# Mutants of a minibinder against TDP-fucosamine acetyltransferase

The target was TDP-fucosamine acetyltransferase from Eubacteriales.

Target sequence: MIIQLYRQQDEAFINRTKDPICIIGRIRVRFENGQWSWDEVLDDKITYKQQAPFSVDPDSTIWIAWMDGKPVGHLAVRADWNHYAWIDEIDVLAAYRGQGVGSALMAEAKGWAKDHQLAGLGLESQDTNVPAARFYQRSGFRIGGLNTAFYRHLGKPYQDEYAVFWYADLS

Starting binder sequence: EIEVQLKFELDNGDVLYAVEYEDEEGNERHALLTVTDPDVEPEDLLEEAEEIIDLTDLTPLEVADVFDEVLARN

Predicted complex (target, then binder):
Amino acid sequence: MIIQLYRQQDEAFINRTKDPICIIGRIRVRFENGQWSWDEVLDDKITYKQQAPFSVDPDSTIWIAWMDGKPVGHLAVRADWNHYAWIDEIDVLAAYRGQGVGSALMAEAKGWAKDHQLAGLGLESQDTNVPAARFYQRSGFRIGGLNTAFYRHLGKPYQDEYAVFWYADLS
Amino acid sequence: EIEVQLKFELDNGDVLYAVEYEDEEGNERHALLTVTDPDVEPEDLLEEAEEIIDLTDLTPLEVADVFDEVLARN
């Protein structure tokens, strides 16, 4: 596996239609006595969600993960006003999940944050993305926010989802 | 009658459908279908499918695993 910076020739991969998600439930987030916690609430019946396309932002730094001579995942990051490296997207092709690609991309983002003297990494995810929540916790992220209004007026499928904000401080 | 829950074009050009329908005995079924012709009408999907994977008796987690496997191999 090789991780490389995005090049103009990689644009077709970045703009591809992403794999749909099978929603198995949601995470339930609590804030009690100054502490965040969460657990999984699984649905009796799954639903299917098509993902929104990602547009390349000229201010983003993007890495591409390569396996078997082809691009298999990417991560987009930028420096945010509050001194976090903000991850705008991380995605791995379904065929290549569970092979350490996401972890390798996250390691690049952590190195980039250190090189830019940033305090840590931050990102937002939907509460319905249970696999992503598991991945972020394993990657050293902890919940630092919940916004129940964030998607309220975007229509289906987003209108009933909550935004969960995850942070990983560099020590 | 067939209810289409997902229509998604695979990398190989086939179209993946997730559907619910009532079988001849009146039982509700849940299935993944692949078709090679993107112009197939919903009422014809069961006849035109190259592959039908019945999900009806699977748990949500098992459905998610099968779904990911179908995406990975196509």

All structures here were predicted, and every ranking came from scoring those computed interfaces rather than from measurement.

## A72V

The A72V mutant ranked about the same as the starting design and was not kept. Binder position 72, near the end of helix 2, lay against target A95 as either alanine or valine. The extra methyl groups found no new partner.

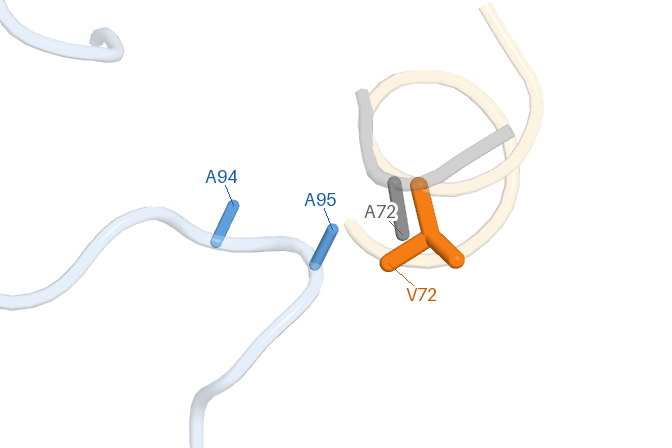
A72V beside target A94 and A95, with the old side chain in gray, the new one in orange and target residues in blue. Here and below, any dashes link polar atoms that lie close in one sampled model; the description keeps to bonds found in a majority of the models.

## F8L

F8L ranked far worse, leaving the starting design as the running best. On binder strand 1, F8 had covered the target loop residues T17, K18 and P20, whereas leucine reached only P20. Binder L6 also lost target Q50, and binder L71 lost target P20. A branched side chain may have fitted this loop less well than a flat ring, unsettling nearby packing.

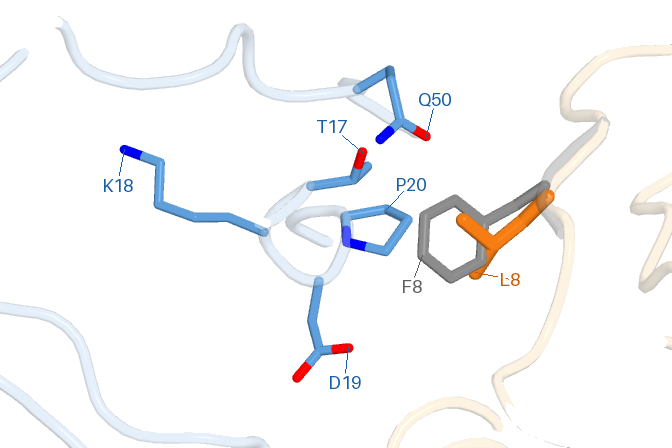
F8L with target T17, K18, D19, P20 and Q50.

## A18H

The A18H mutant ranked worse and was dropped. Binder A18, on strand 2, had sat against target Y48, and histidine kept that contact while adding a hydrogen bond. Although binder P60 gained target K45, binder Q5, L6 and H30 lost their packing with target Y48, Q50 and I46, respectively. The larger side chain probably crowded its neighbors, costing more than the hydrogen bond returned.

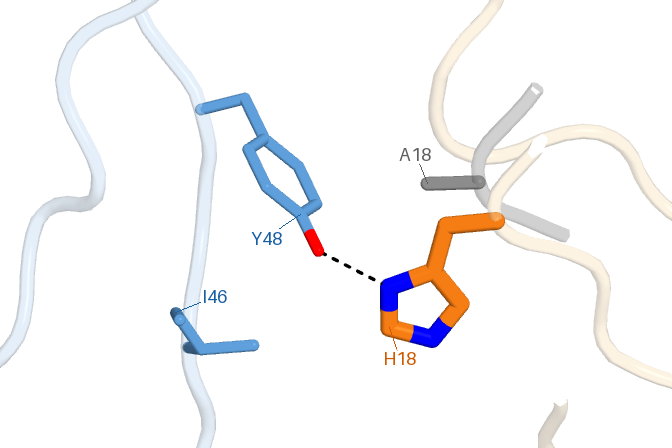
A18H with target I46 and Y48.

## F8H

With F8H the ranking was essentially unchanged, and the starting design stayed in place. Like leucine at this strand 1 position, histidine touched target P20 but gave up T17 and K18, so those losses alone could not explain the leucine result. This time the binder's other contacts survived. A flat ring against the proline may have been what mattered.

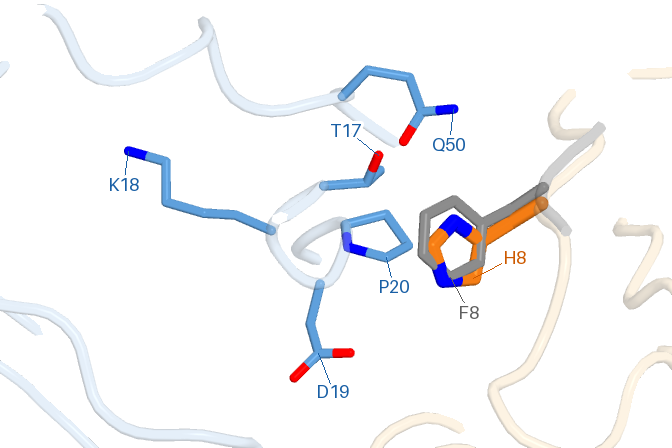
F8H with target T17, K18, D19, P20 and Q50.

## L61D

L61D ranked better and became the running best. Binder L61, on helix 2, had only grazed target I24 and L42, while aspartate formed a salt bridge with target R134. Nearby, binder P60 moved from target D44 to L42. Binder Q5 gained a hydrogen bond to the backbone of target I46, and binder E20 added packing against target K45. Trading an underused hydrophobic group for a charge complementary to the arginine likely drove the gain.

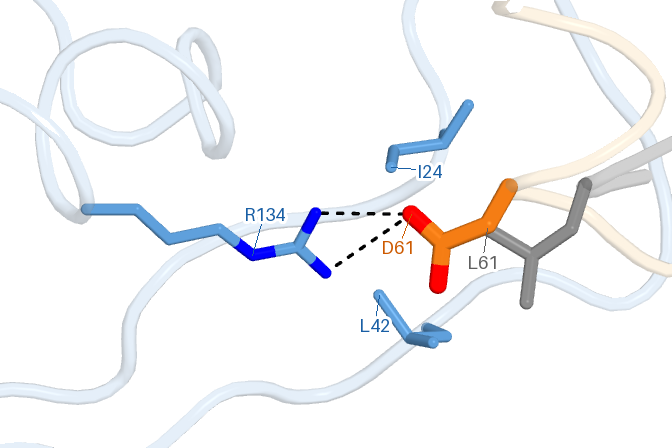
L61D with target I24, L42 and R134.

## F67L

Against the new running best, F67L ranked worse and was set aside. From helix 2, binder F67 had spanned target P20, I21, C22 and Y48, and leucine held all but P20. Binder F8 picked up target K18, but the recently gained packing of binder E20 on target K45 and binder P60 on target L42 disappeared. Leucine seemed too small to cover this largely hydrophobic patch.

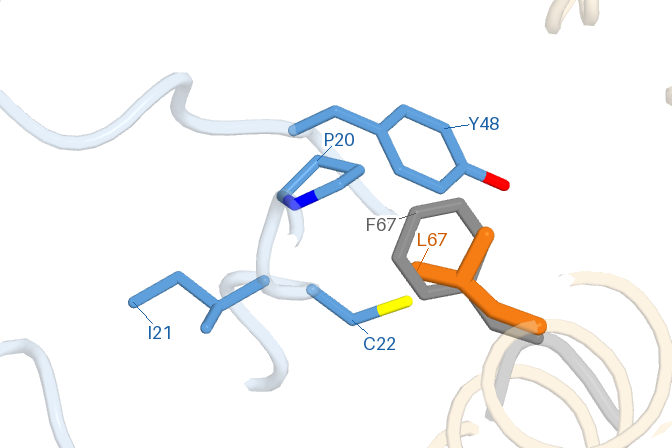
F67L with target P20, I21, C22 and Y48.

## F67H

F67H also ranked worse, so phenylalanine stayed. Histidine kept target P20, C22 and Y48 but missed I21, and binder E20 again lost its packing on target K45. A ring alone was not enough here. Together, the two mutants suggested that this site needed both the size and the nonpolar face of phenylalanine.

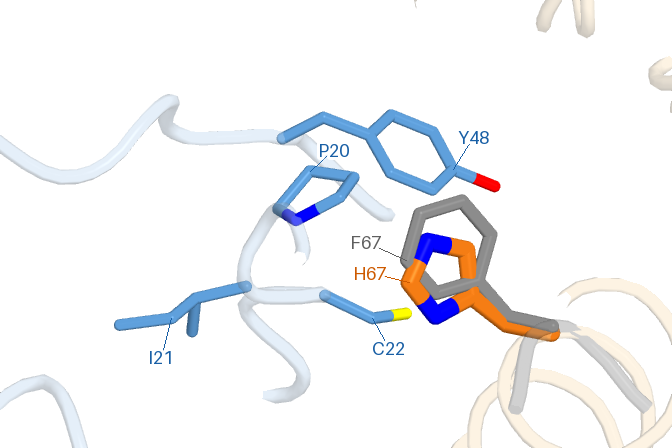
F67H with target P20, I21, C22 and Y48.

## A64L

The A64L mutant ranked better and took over as the running best, with L61D retained. On binder helix 2, alanine had scarcely reached target C22 and I24. Leucine packed against I24 and extended to P131 on a target helix. It probably filled a nonpolar space that the short side chain had left open.

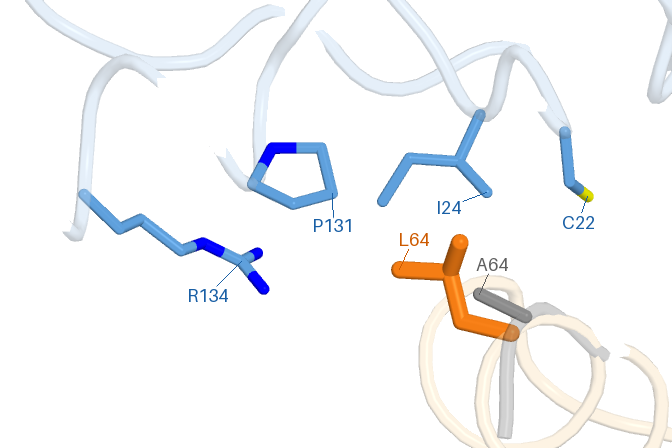
A64L with target C22, I24, P131 and R134.

## P60H+L64Y+F67H

P60H+L64Y+F67H ranked far worse and was discarded. All three mutations lay on binder helix 2. H60 kept the proline's contacts with target I24 and L42, and added packing on I46 and a hydrogen bond to the D43 backbone. Y64 held target P131 but exchanged I24 for C22, while H67 touched the same target residues as F67 did in the running best. These contacts did not account for the drop. F67H had been unfavorable alone, but its share here could not be separated.

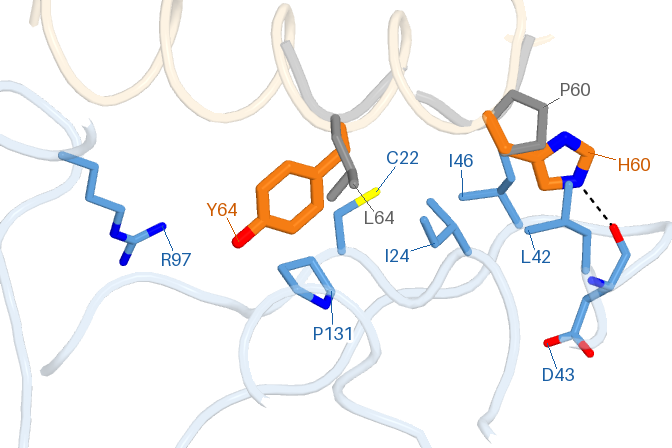
P60H and L64Y with target C22, I24, L42, D43, I46, R97 and P131.

## L32M

L32M left the ranking about level and was not carried forward. Binder L32, on strand 3, had only brushed target Y48, and methionine made no lasting contact with the target. The position appeared too peripheral for this conservative swap to matter.

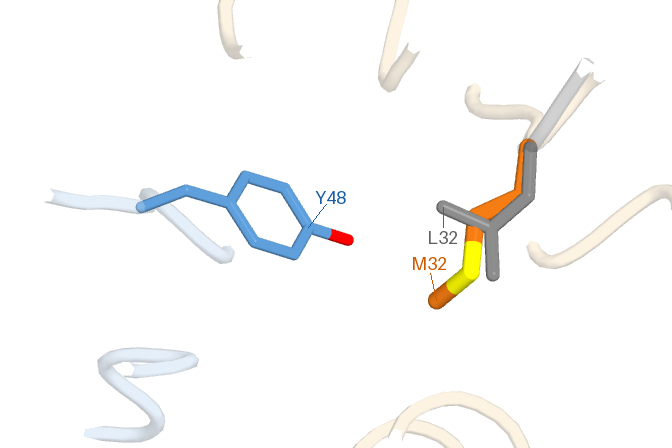
L32M with target Y48.

## L6H+E20A+L64E

This triple mutant ranked far worse, and the running best stood. It could not be placed reliably on the target, so its new contacts were unknown. Beforehand, binder L6 on strand 1 had packed against target P20 and Y48, binder E20 on strand 2 had formed a salt bridge with target K45, and binder L64 had covered target I24 and P131. Putting polar groups on two hydrophobic patches while removing a charge pair was a plausible cause, but no single mutation could be blamed.

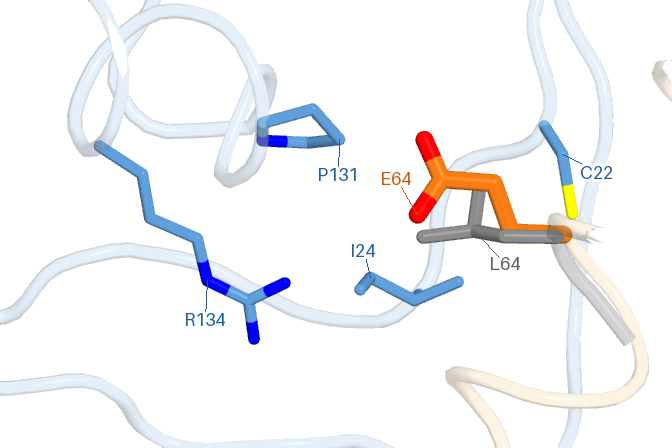
L64E with target C22, I24, P131 and R134.

## L64Y

On its own, L64Y ranked on a par with the running best, and leucine was retained. Tyrosine kept target I24 and P131 and added C22, while binder A72 gained target A94. The site evidently had room for a ring, though the added contact brought no advantage. This also made tyrosine an unlikely sole cause of the drop with P60H+L64Y+F67H.

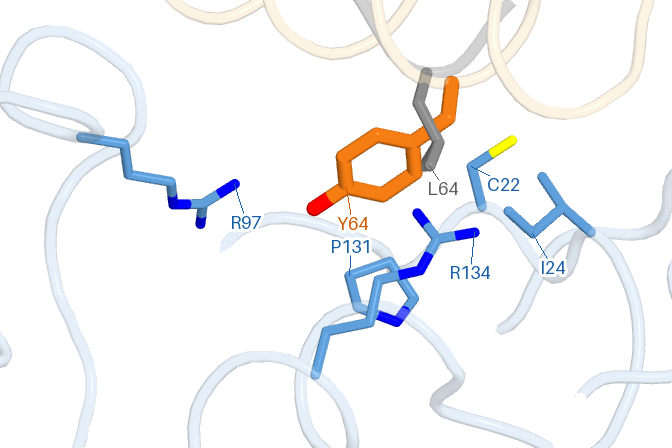
L64Y with target C22, I24, R97, P131 and R134.

## E20D

The ranking hardly moved with E20D, which was not adopted. The shorter aspartate on binder strand 2 lost the salt bridge to target K45 and found no stable replacement. Binder Q5 lost its hydrogen bond to the backbone of target I46, and binder H30 its packing on that residue. The salt bridge therefore seemed to contribute little, perhaps because water competes well for exposed charges.

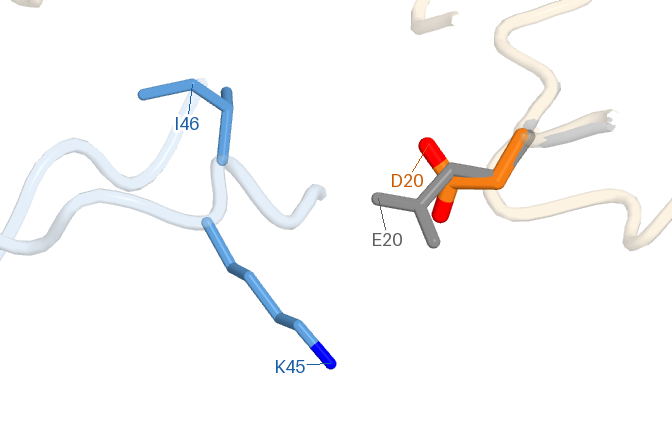
E20D with target K45 and I46.

## L10F+D14N+E20H

L10F+D14N+E20H ranked better, and all three mutations entered the running best. Binder positions 10 and 14, on strands 1 and 2, had no persistent target contact before or after. At position 20, histidine replaced the salt bridge with packing against target K45 and a hydrogen bond to the backbone of target I46. Binder Q5 gave up its own bond to that backbone and settled against target T47. H20 offered the most visible explanation, but it was never tested alone, and indirect effects of the other two mutations remained possible.

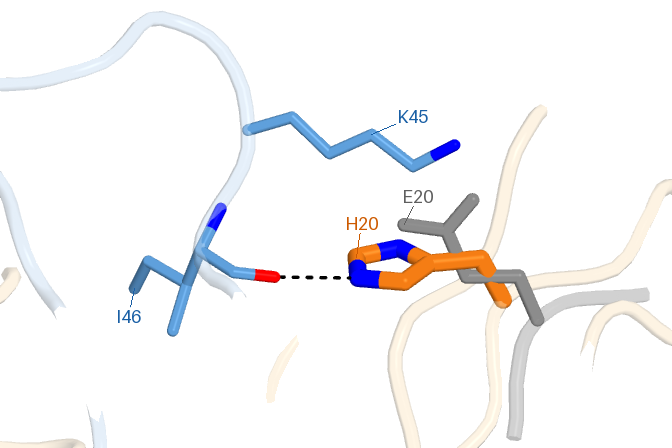
E20H with target K45 and I46.

## Q5V

Q5V ranked much like the running best and was left out. On binder strand 1, glutamine had rested against target T47, whereas valine rested against Y48. One packing contact apparently stood in for the other.

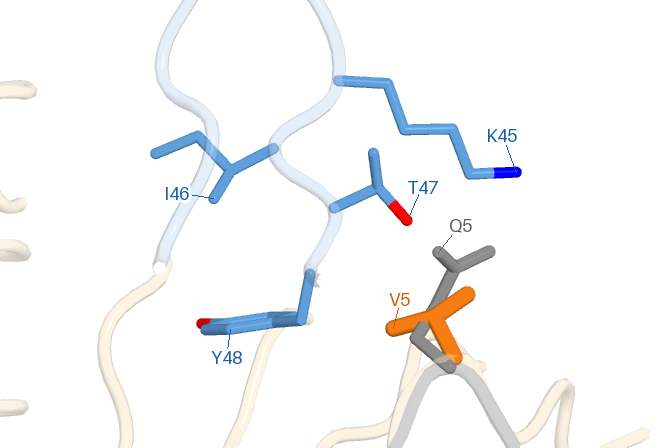
Q5V with target K45, I46, T47 and Y48.

## The final design

The best design overall carried L10F+D14N+E20H+L61D+A64L. It ranked far better than the start, and its interface was predicted with confidence.

Final binder sequence: EIEVQLKFEFDNGNVLYAVHYEDEEGNERHALLTVTDPDVEPEDLLEEAEEIIDLTDLTPDEVLDVFDEVLARN

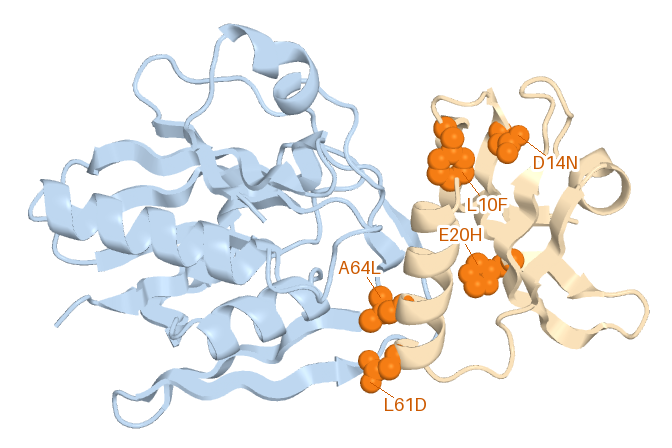
The final complex, with the target in pale blue, the binder in pale orange and the side chains that differ from the start as orange spheres.

## What the predictions favored for this target

The predictions favored a hydrophobic center around target P20, I21, C22 and Y48, covered by binder F67 with help from L6 and L71. Phenylalanine outranked both leucine and histidine at binder position 67. Position 8, against the target's P20 loop, did best with a flat ring, either phenylalanine or histidine. Position 64 favored a large, mostly nonpolar side chain reaching target I24 and P131, with leucine and tyrosine about equal. Beside target Y48, the small binder A18 was preferred to histidine, while binder H30 supplied packing and a hydrogen bond.

Around this center, aspartate at binder position 61 was favored opposite target R134. The final model also paired binder E3 with target K45 and binder D68 with target R97, though neither was tested. Position 20 did not need a salt bridge, and the best design placed histidine there, bonded to the backbone of target I46. The swaps tried at binder positions 5, 32 and 72 made little difference.

The predictions argued against leucine at binder position 8, shrinking or adding polarity to F67, crowding target Y48 from position 18, and making several polar substitutions at hydrophobic contacts at once.